Substitutions in a nanobody directed at a RelE/ParE family toxin

The target is a type II toxin-antitoxin system RelE/ParE family toxin from Pseudomonadota.

Target sequence: MATLVISRVASADQADILQDIGQAAGANVAETYQDRFTQLFSILVVQPEIGAPRPELGRAVRLCLVQPYNVYYRFDRARDEVRILRILHGRRDITRGMMTP

Starting nanobody, numbered sequentially along the chain: QVQLQESGGGLVQAGGSLRLSCAASGTTISTLNMGWYRQAPGKEREFVATISPRGVTFYADSVKGRFTISRDNAKNTVYLQMNSLKPEDTAVYYCAVFIVTRRASLYWGQGTQVTVSS

All structures and binding effects described here are predicted by computation, not measured in a laboratory.

Step 1 makes the substitution V100I in CDR3, and predicted binding is essentially unchanged. Val100 only grazes target Thr38, whereas isoleucine rests against target Ile6 and Phe41. The added hydrophobic contact brings no clear benefit, so the starting design remains the parent sequence.

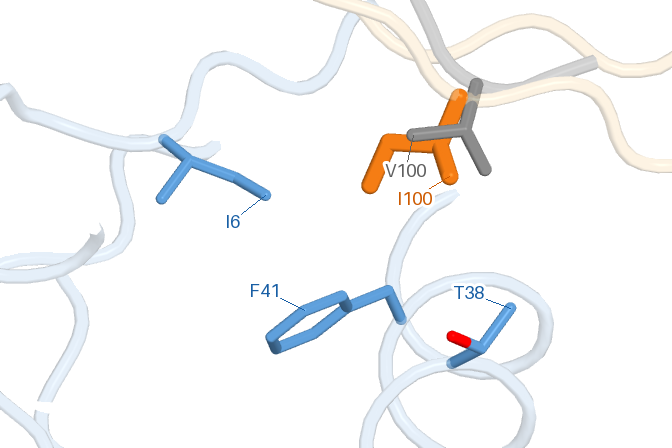
V100I beside target Ile6, Thr38 and Phe41, with the old side chain gray, the new one orange and target residues blue. These views use one predicted model apiece and draw its polar contacts as dashes; a bond that most other predictions lack is treated as absent in the text.

Step 2 makes A104S in CDR3, and the modelled interface improves. Both residues form a backbone-to-backbone hydrogen bond with Leu4, on a target strand, but serine gives up alanine's packing against that leucine. The contacts do not explain the gain. A104S enters the parent sequence.

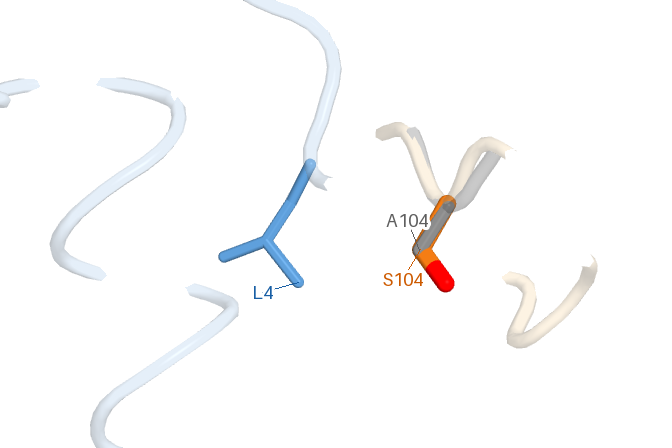
A104S next to target Leu4.

Step 3 pairs F98W with S105N in CDR3, and predicted binding is weaker. Phe98 lies against Thr38, Phe41, Ser42 and Val45 of the target helix; tryptophan exchanges Thr38 and Phe41 for Leu4. Binder position 105 stays peripheral. The binder's Ser104 loses its backbone hydrogen bond, and its Arg103 loses contact with target Val5 and Glu81. Despite gains elsewhere, the bulkier ring may displace the loop, though its effect is not isolated. Neither substitution is kept.

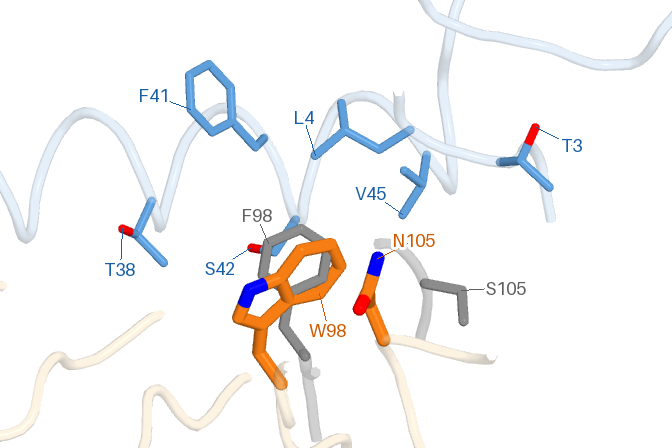
F98W and S105N with target Thr3, Leu4, Thr38, Phe41, Ser42 and Val45.

Step 4, R54T in CDR2 with R103G in CDR3, is far inferior by the score. Threonine replaces Arg54's salt bridge to target Asp35 with a hydrogen bond. Glycine loses Arg103's packing on target Val5 and its salt bridge to target Glu81, and the backbone bond of neighboring Ser104 also disappears. Lost charge pairing and a more flexible loop are both plausible causes. Both arginines stay.

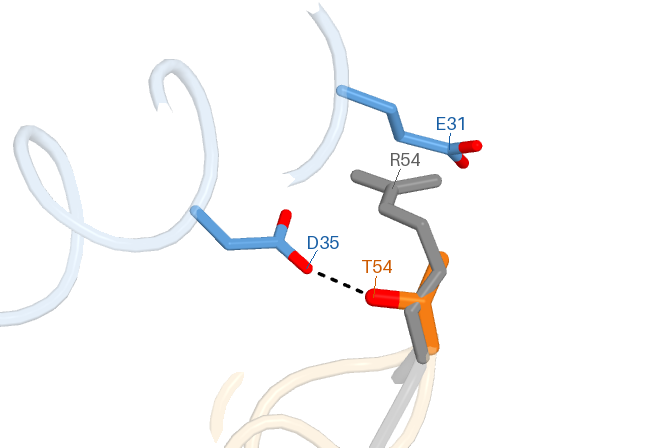
R54T near target Glu31 and Asp35.

Step 5 combines N33Y in CDR1 with T50R and S52Y in CDR2, and the modelled interface deteriorates sharply. In the parent sequence, Asn33 contacts target Thr38, while Thr50 and Ser52 hydrogen-bond to target Gln39 and Asp35, respectively. The variant cannot be placed reliably on the target and is discarded. Three large side chains probably do not fit where small ones meet the helix.

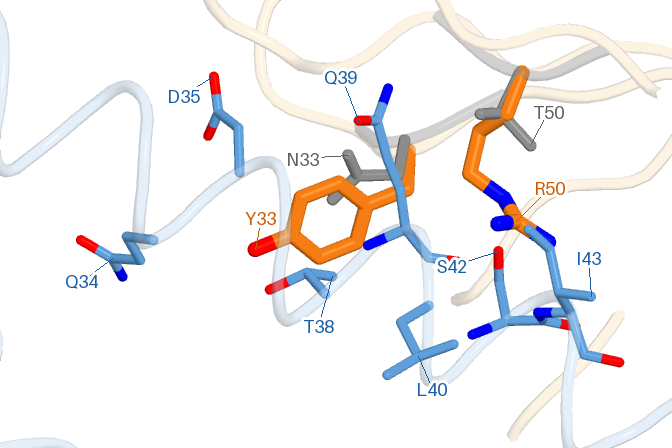
N33Y and T50R overlaid on the parent's pose, near target Asp35, Thr38, Gln39 and Ser42.

Step 6 brings N33V in CDR1 together with T57V and L58's introduction by F58L in CDR2, and predicted binding is stronger. Val33 keeps the contact with target Thr38 and adds Gln39. Leu58 also leans on that glutamine, where Phe58 lay against target Ile43, and position 57 remains marginal. The binder's Thr50 loses its hydrogen bond to target Gln39, but its Ser52 now packs there, and framework Tyr37 and Arg45 gain contacts with target Ser42 and Val46. Closer packing around the glutamine may be the benefit. All three substitutions are carried forward.

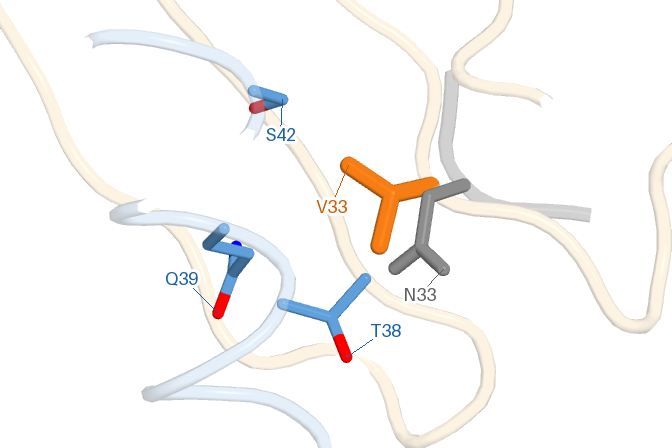
N33V with target Thr38, Gln39 and Ser42.

Step 7 tries T50M with S104Y, and predicted binding is much weaker. The parent's Thr50 sits against target Gln39, and its Ser104 bonds to the backbone of target Leu4. No dependable pose emerges for the variant, so crowding at either site is only an inference. The parent sequence stands.

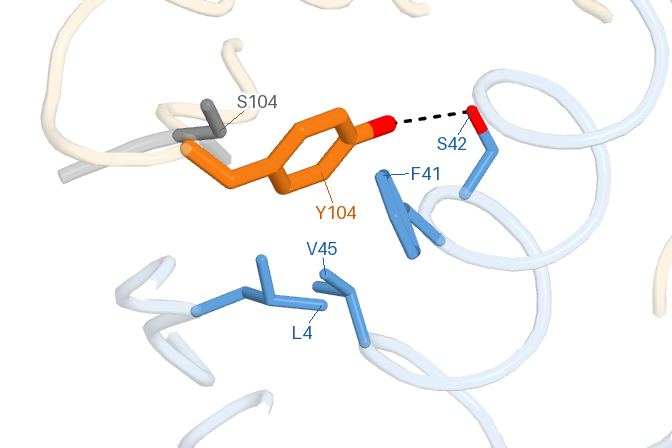
S104Y with target Leu4, Phe41, Ser42 and Val45.

Step 8 makes V100I, R103L and S104L, a combination far inferior by the score. Leu104 keeps the backbone bond and adds packing on target Leu4, Ile6 and Phe41, while Ile100 finds no lasting contact. Leu103 forfeits arginine's hydrogen bond to target Thr3, its packing on Val5 and its salt bridge to Glu81. Extra hydrophobic contact may fail to replace these interactions, or may itself strain the loop. The set is dropped.

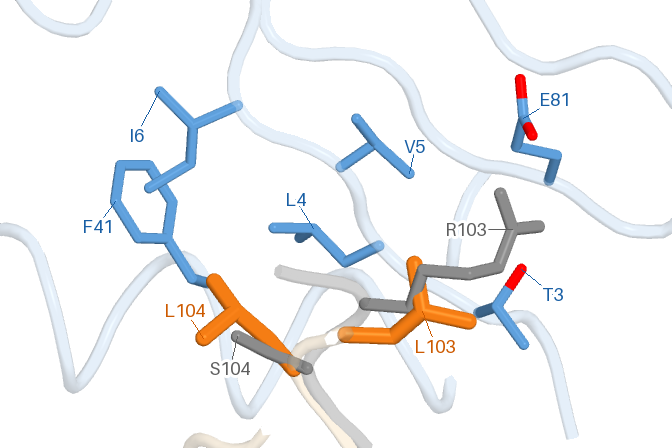
S104L and R103L among target Thr3, Leu4, Val5, Ile6, Phe41 and Glu81.

Step 9 introduces I51H, S52H and R54K in CDR2, and the modelled interface deteriorates greatly. The parent's Ile51 hardly reaches the target, but Ser52 hydrogen-bonds to target Asp35, and Arg54 engages both that aspartate and target Glu31. The variant's placement is too uncertain to read contacts from; disruption of this polar network is one possibility. Nothing is carried forward.

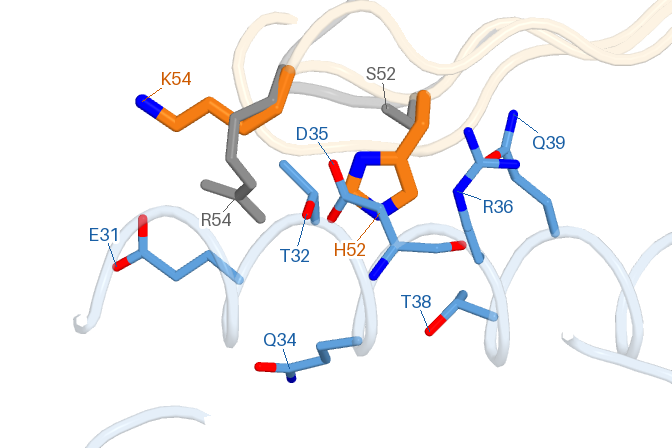
R54K and S52H overlaid on the parent's pose, near target Glu31, Asp35 and Gln39.

With S52L and L58Y in step 10, predicted binding is much weaker. Both positions still contact target Gln39, but leucine has no hydroxyl to bond with target Asp35. The binder's Arg54 also loses its backbone bond to that aspartate, and its Val33 and Tyr37 lose interactions along the helix. This suggests that position 52 suits a small polar residue, although Tyr58 may contribute. The pair is rejected.

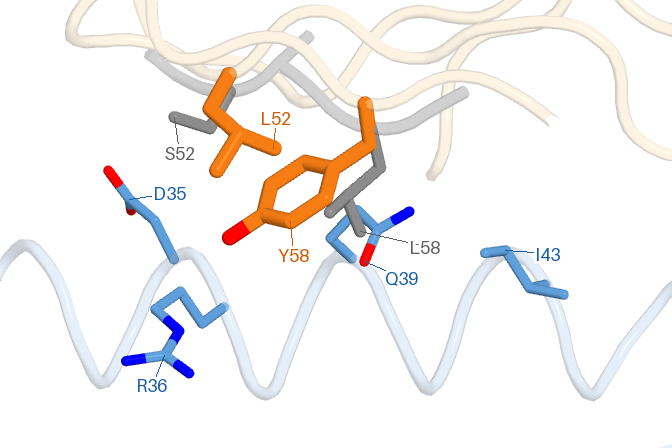
S52L and L58Y facing target Asp35, Arg36, Gln39 and Ile43.

Step 11, the reversion V57T, is level by the score. Either residue merely brushes target Gln39, so the gain in step 6 probably comes from N33V, F58L or both. Val57 stays.

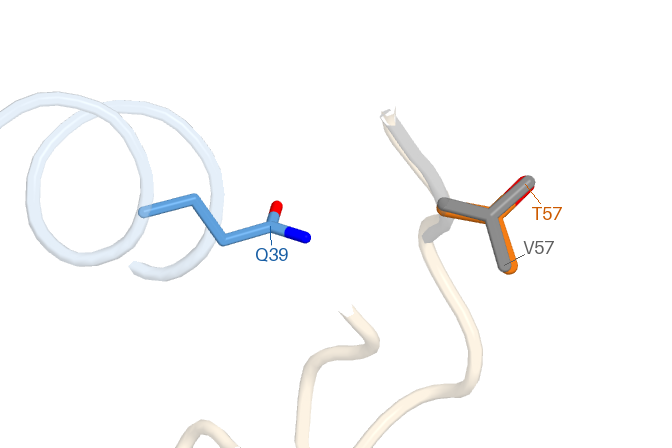
V57T near target Gln39.

Step 12 reverses a CDR3 charge with R102E, and predicted binding holds steady. Both side chains only skim target Leu4 and Val5, which may be why charge matters little here. Arg102 is retained.

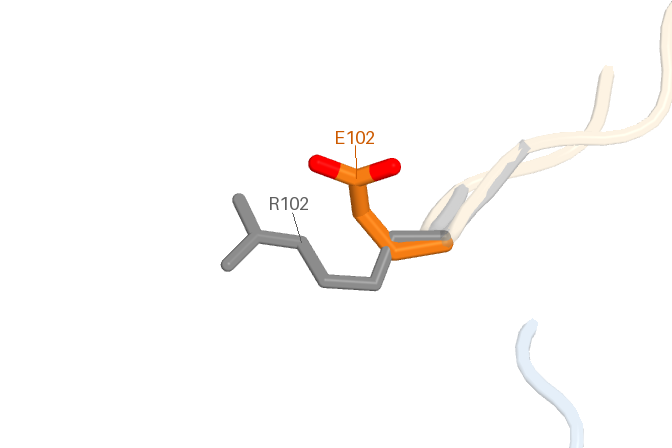
R102E, with no target residue close enough to draw.

Step 13 joins V56I in CDR2 to S105R in CDR3, and the result is superior by the score. Ile56 preserves valine's packing and backbone hydrogen bond with target Gln39 and extends to target Thr32. Arg105 settles against target Thr3, which serine scarcely reached, and the binder's Phe98 regains contact with target Val45. Longer side chains appear to broaden the interface, though their shares cannot be separated. Both enter the parent sequence.

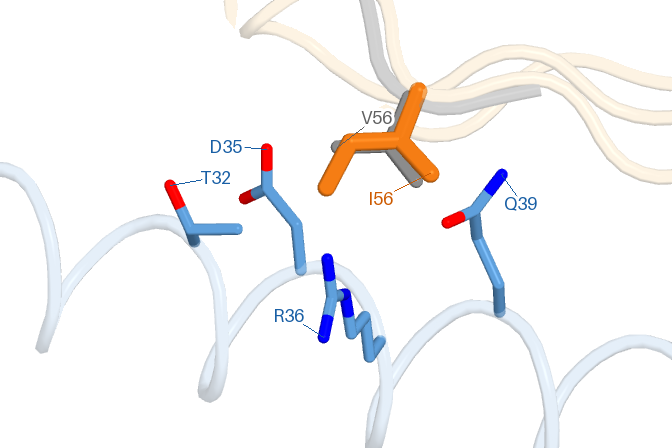
V56I with target Thr32, Asp35, Arg36 and Gln39.

Step 14 makes T50A and S104T, and the modelled interface deteriorates markedly. Alanine largely withdraws from target Gln39. Thr104 keeps the backbone bond and adds packing on target Leu4, but the binder's Phe98 loses target Val45. A gap at position 50 or a branched side chain at 104 could be responsible. Neither is adopted.

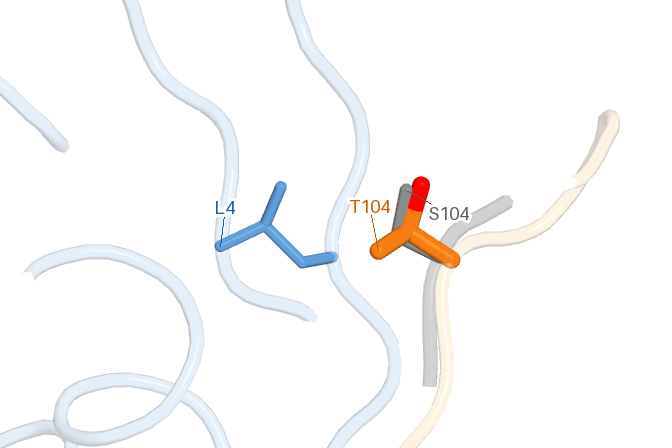
S104T beside target Leu4.

Step 15, R54S, leaves predicted binding about the same. Arginine's packing and salt bridges with target Glu31 and Asp35 vanish, while serine bonds to the aspartate through both backbone and side chain. Hydrogen bonding seems sufficient here, which points to R103G as the likelier problem in step 4. The parent sequence keeps Arg54.

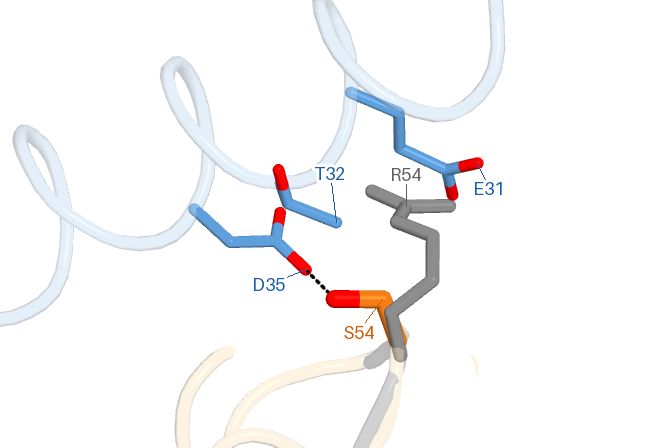
R54S with target Glu31, Thr32 and Asp35.

Step 16 tests L58E, and the modelled interface is comparable. Glutamate relinquishes most of leucine's contact with target Gln39, while the binder's Thr50 switches from packing against that glutamine to hydrogen-bonding with it, perhaps in compensation. Leu58 remains.

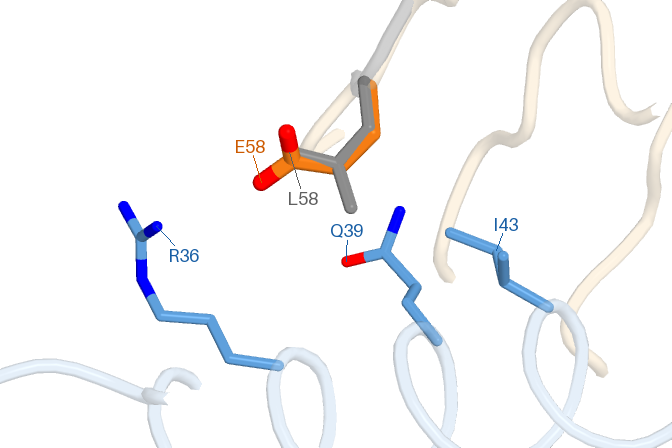
L58E near target Arg36, Gln39 and Ile43.

Step 17 combines L58Q and S104I, and is far inferior by the score. Gln58 makes only glancing contact with the helix. Ile104 lies against target Leu4 and Ile6 but loses the backbone hydrogen bond, and the binder's Phe98 again leaves target Val45. Since position 58 tolerates glutamate, the isoleucine is the likelier cause. Both are discarded.

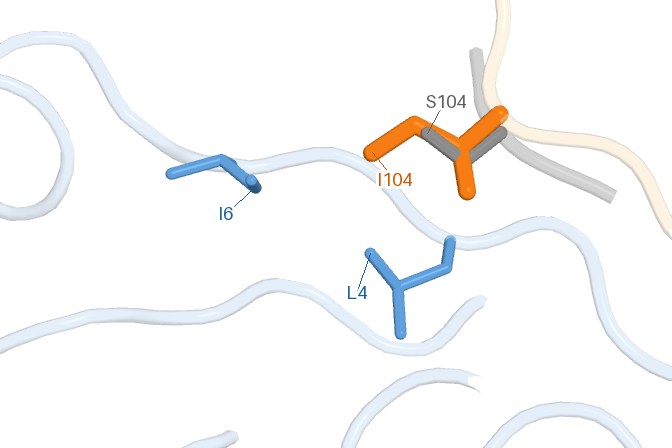
S104I with target Leu4 and Ile6.

Step 18 makes R102F, with no appreciable change in predicted binding. Like arginine, phenylalanine stays at the fringe of target Leu4 and Val5, although the binder's Arg103 gains packing on target Thr3. The substitution is not kept.

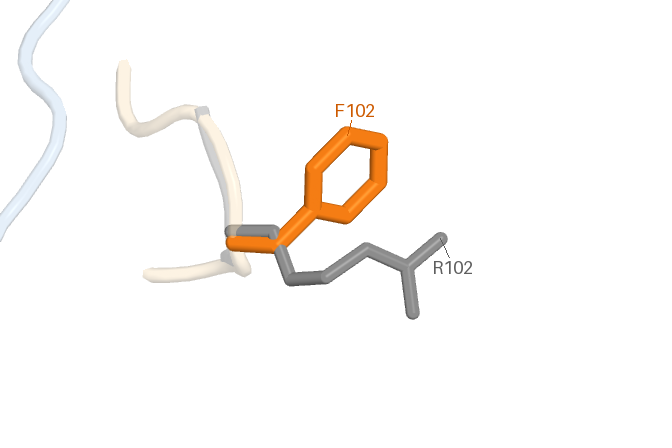
R102F, with no target residue near enough to show.

The best design carries N33V, V56I, T57V, F58L, A104S and S105R. It is far superior to the start by the score, and its interface is predicted with confidence.

Its sequence: QVQLQESGGGLVQAGGSLRLSCAASGTTISTLVMGWYRQAPGKEREFVATISPRGIVLYADSVKGRFTISRDNAKNTVYLQMNSLKPEDTAVYYCAVFIVTRRSRLYWGQGTQVTVSS

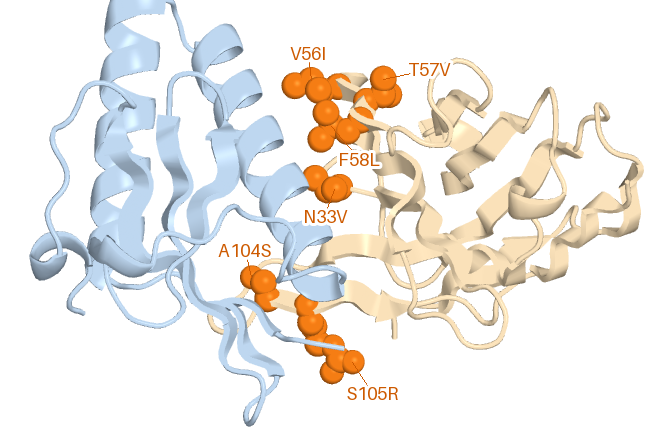
The final complex, with the target pale blue, the binder pale orange and substituted side chains as orange spheres.

The predictions favor a binder that covers the target helix from Glu31 to Val46 while pairing with the target strand at Leu4. Around target Gln39, they favor modest aliphatic or hydroxyl side chains: binder Val33, Thr50, Ser52 and Ile56, with leucine or glutamate at 58. Target Asp35 is served by hydrogen-bond donors, serine at binder position 52 and arginine or serine at 54. Further along the helix, binder Phe98 and Leu106 supply hydrophobic packing alongside framework Tyr37, Arg45, Phe47 and Trp108, though of these only Phe98 is ever varied.

At the strand, the predictions favor binder Arg103 and Arg105 flanking a small Ser104 that holds the backbone hydrogen bond. Binder positions 57, 100 and 102 tolerate the single substitutions tried. The changes to avoid are bulky residues at 50 and 52, larger or branched residues at 104, tryptophan at 98 and removal of Arg103, with the caution that each of these warnings rests on combined substitutions.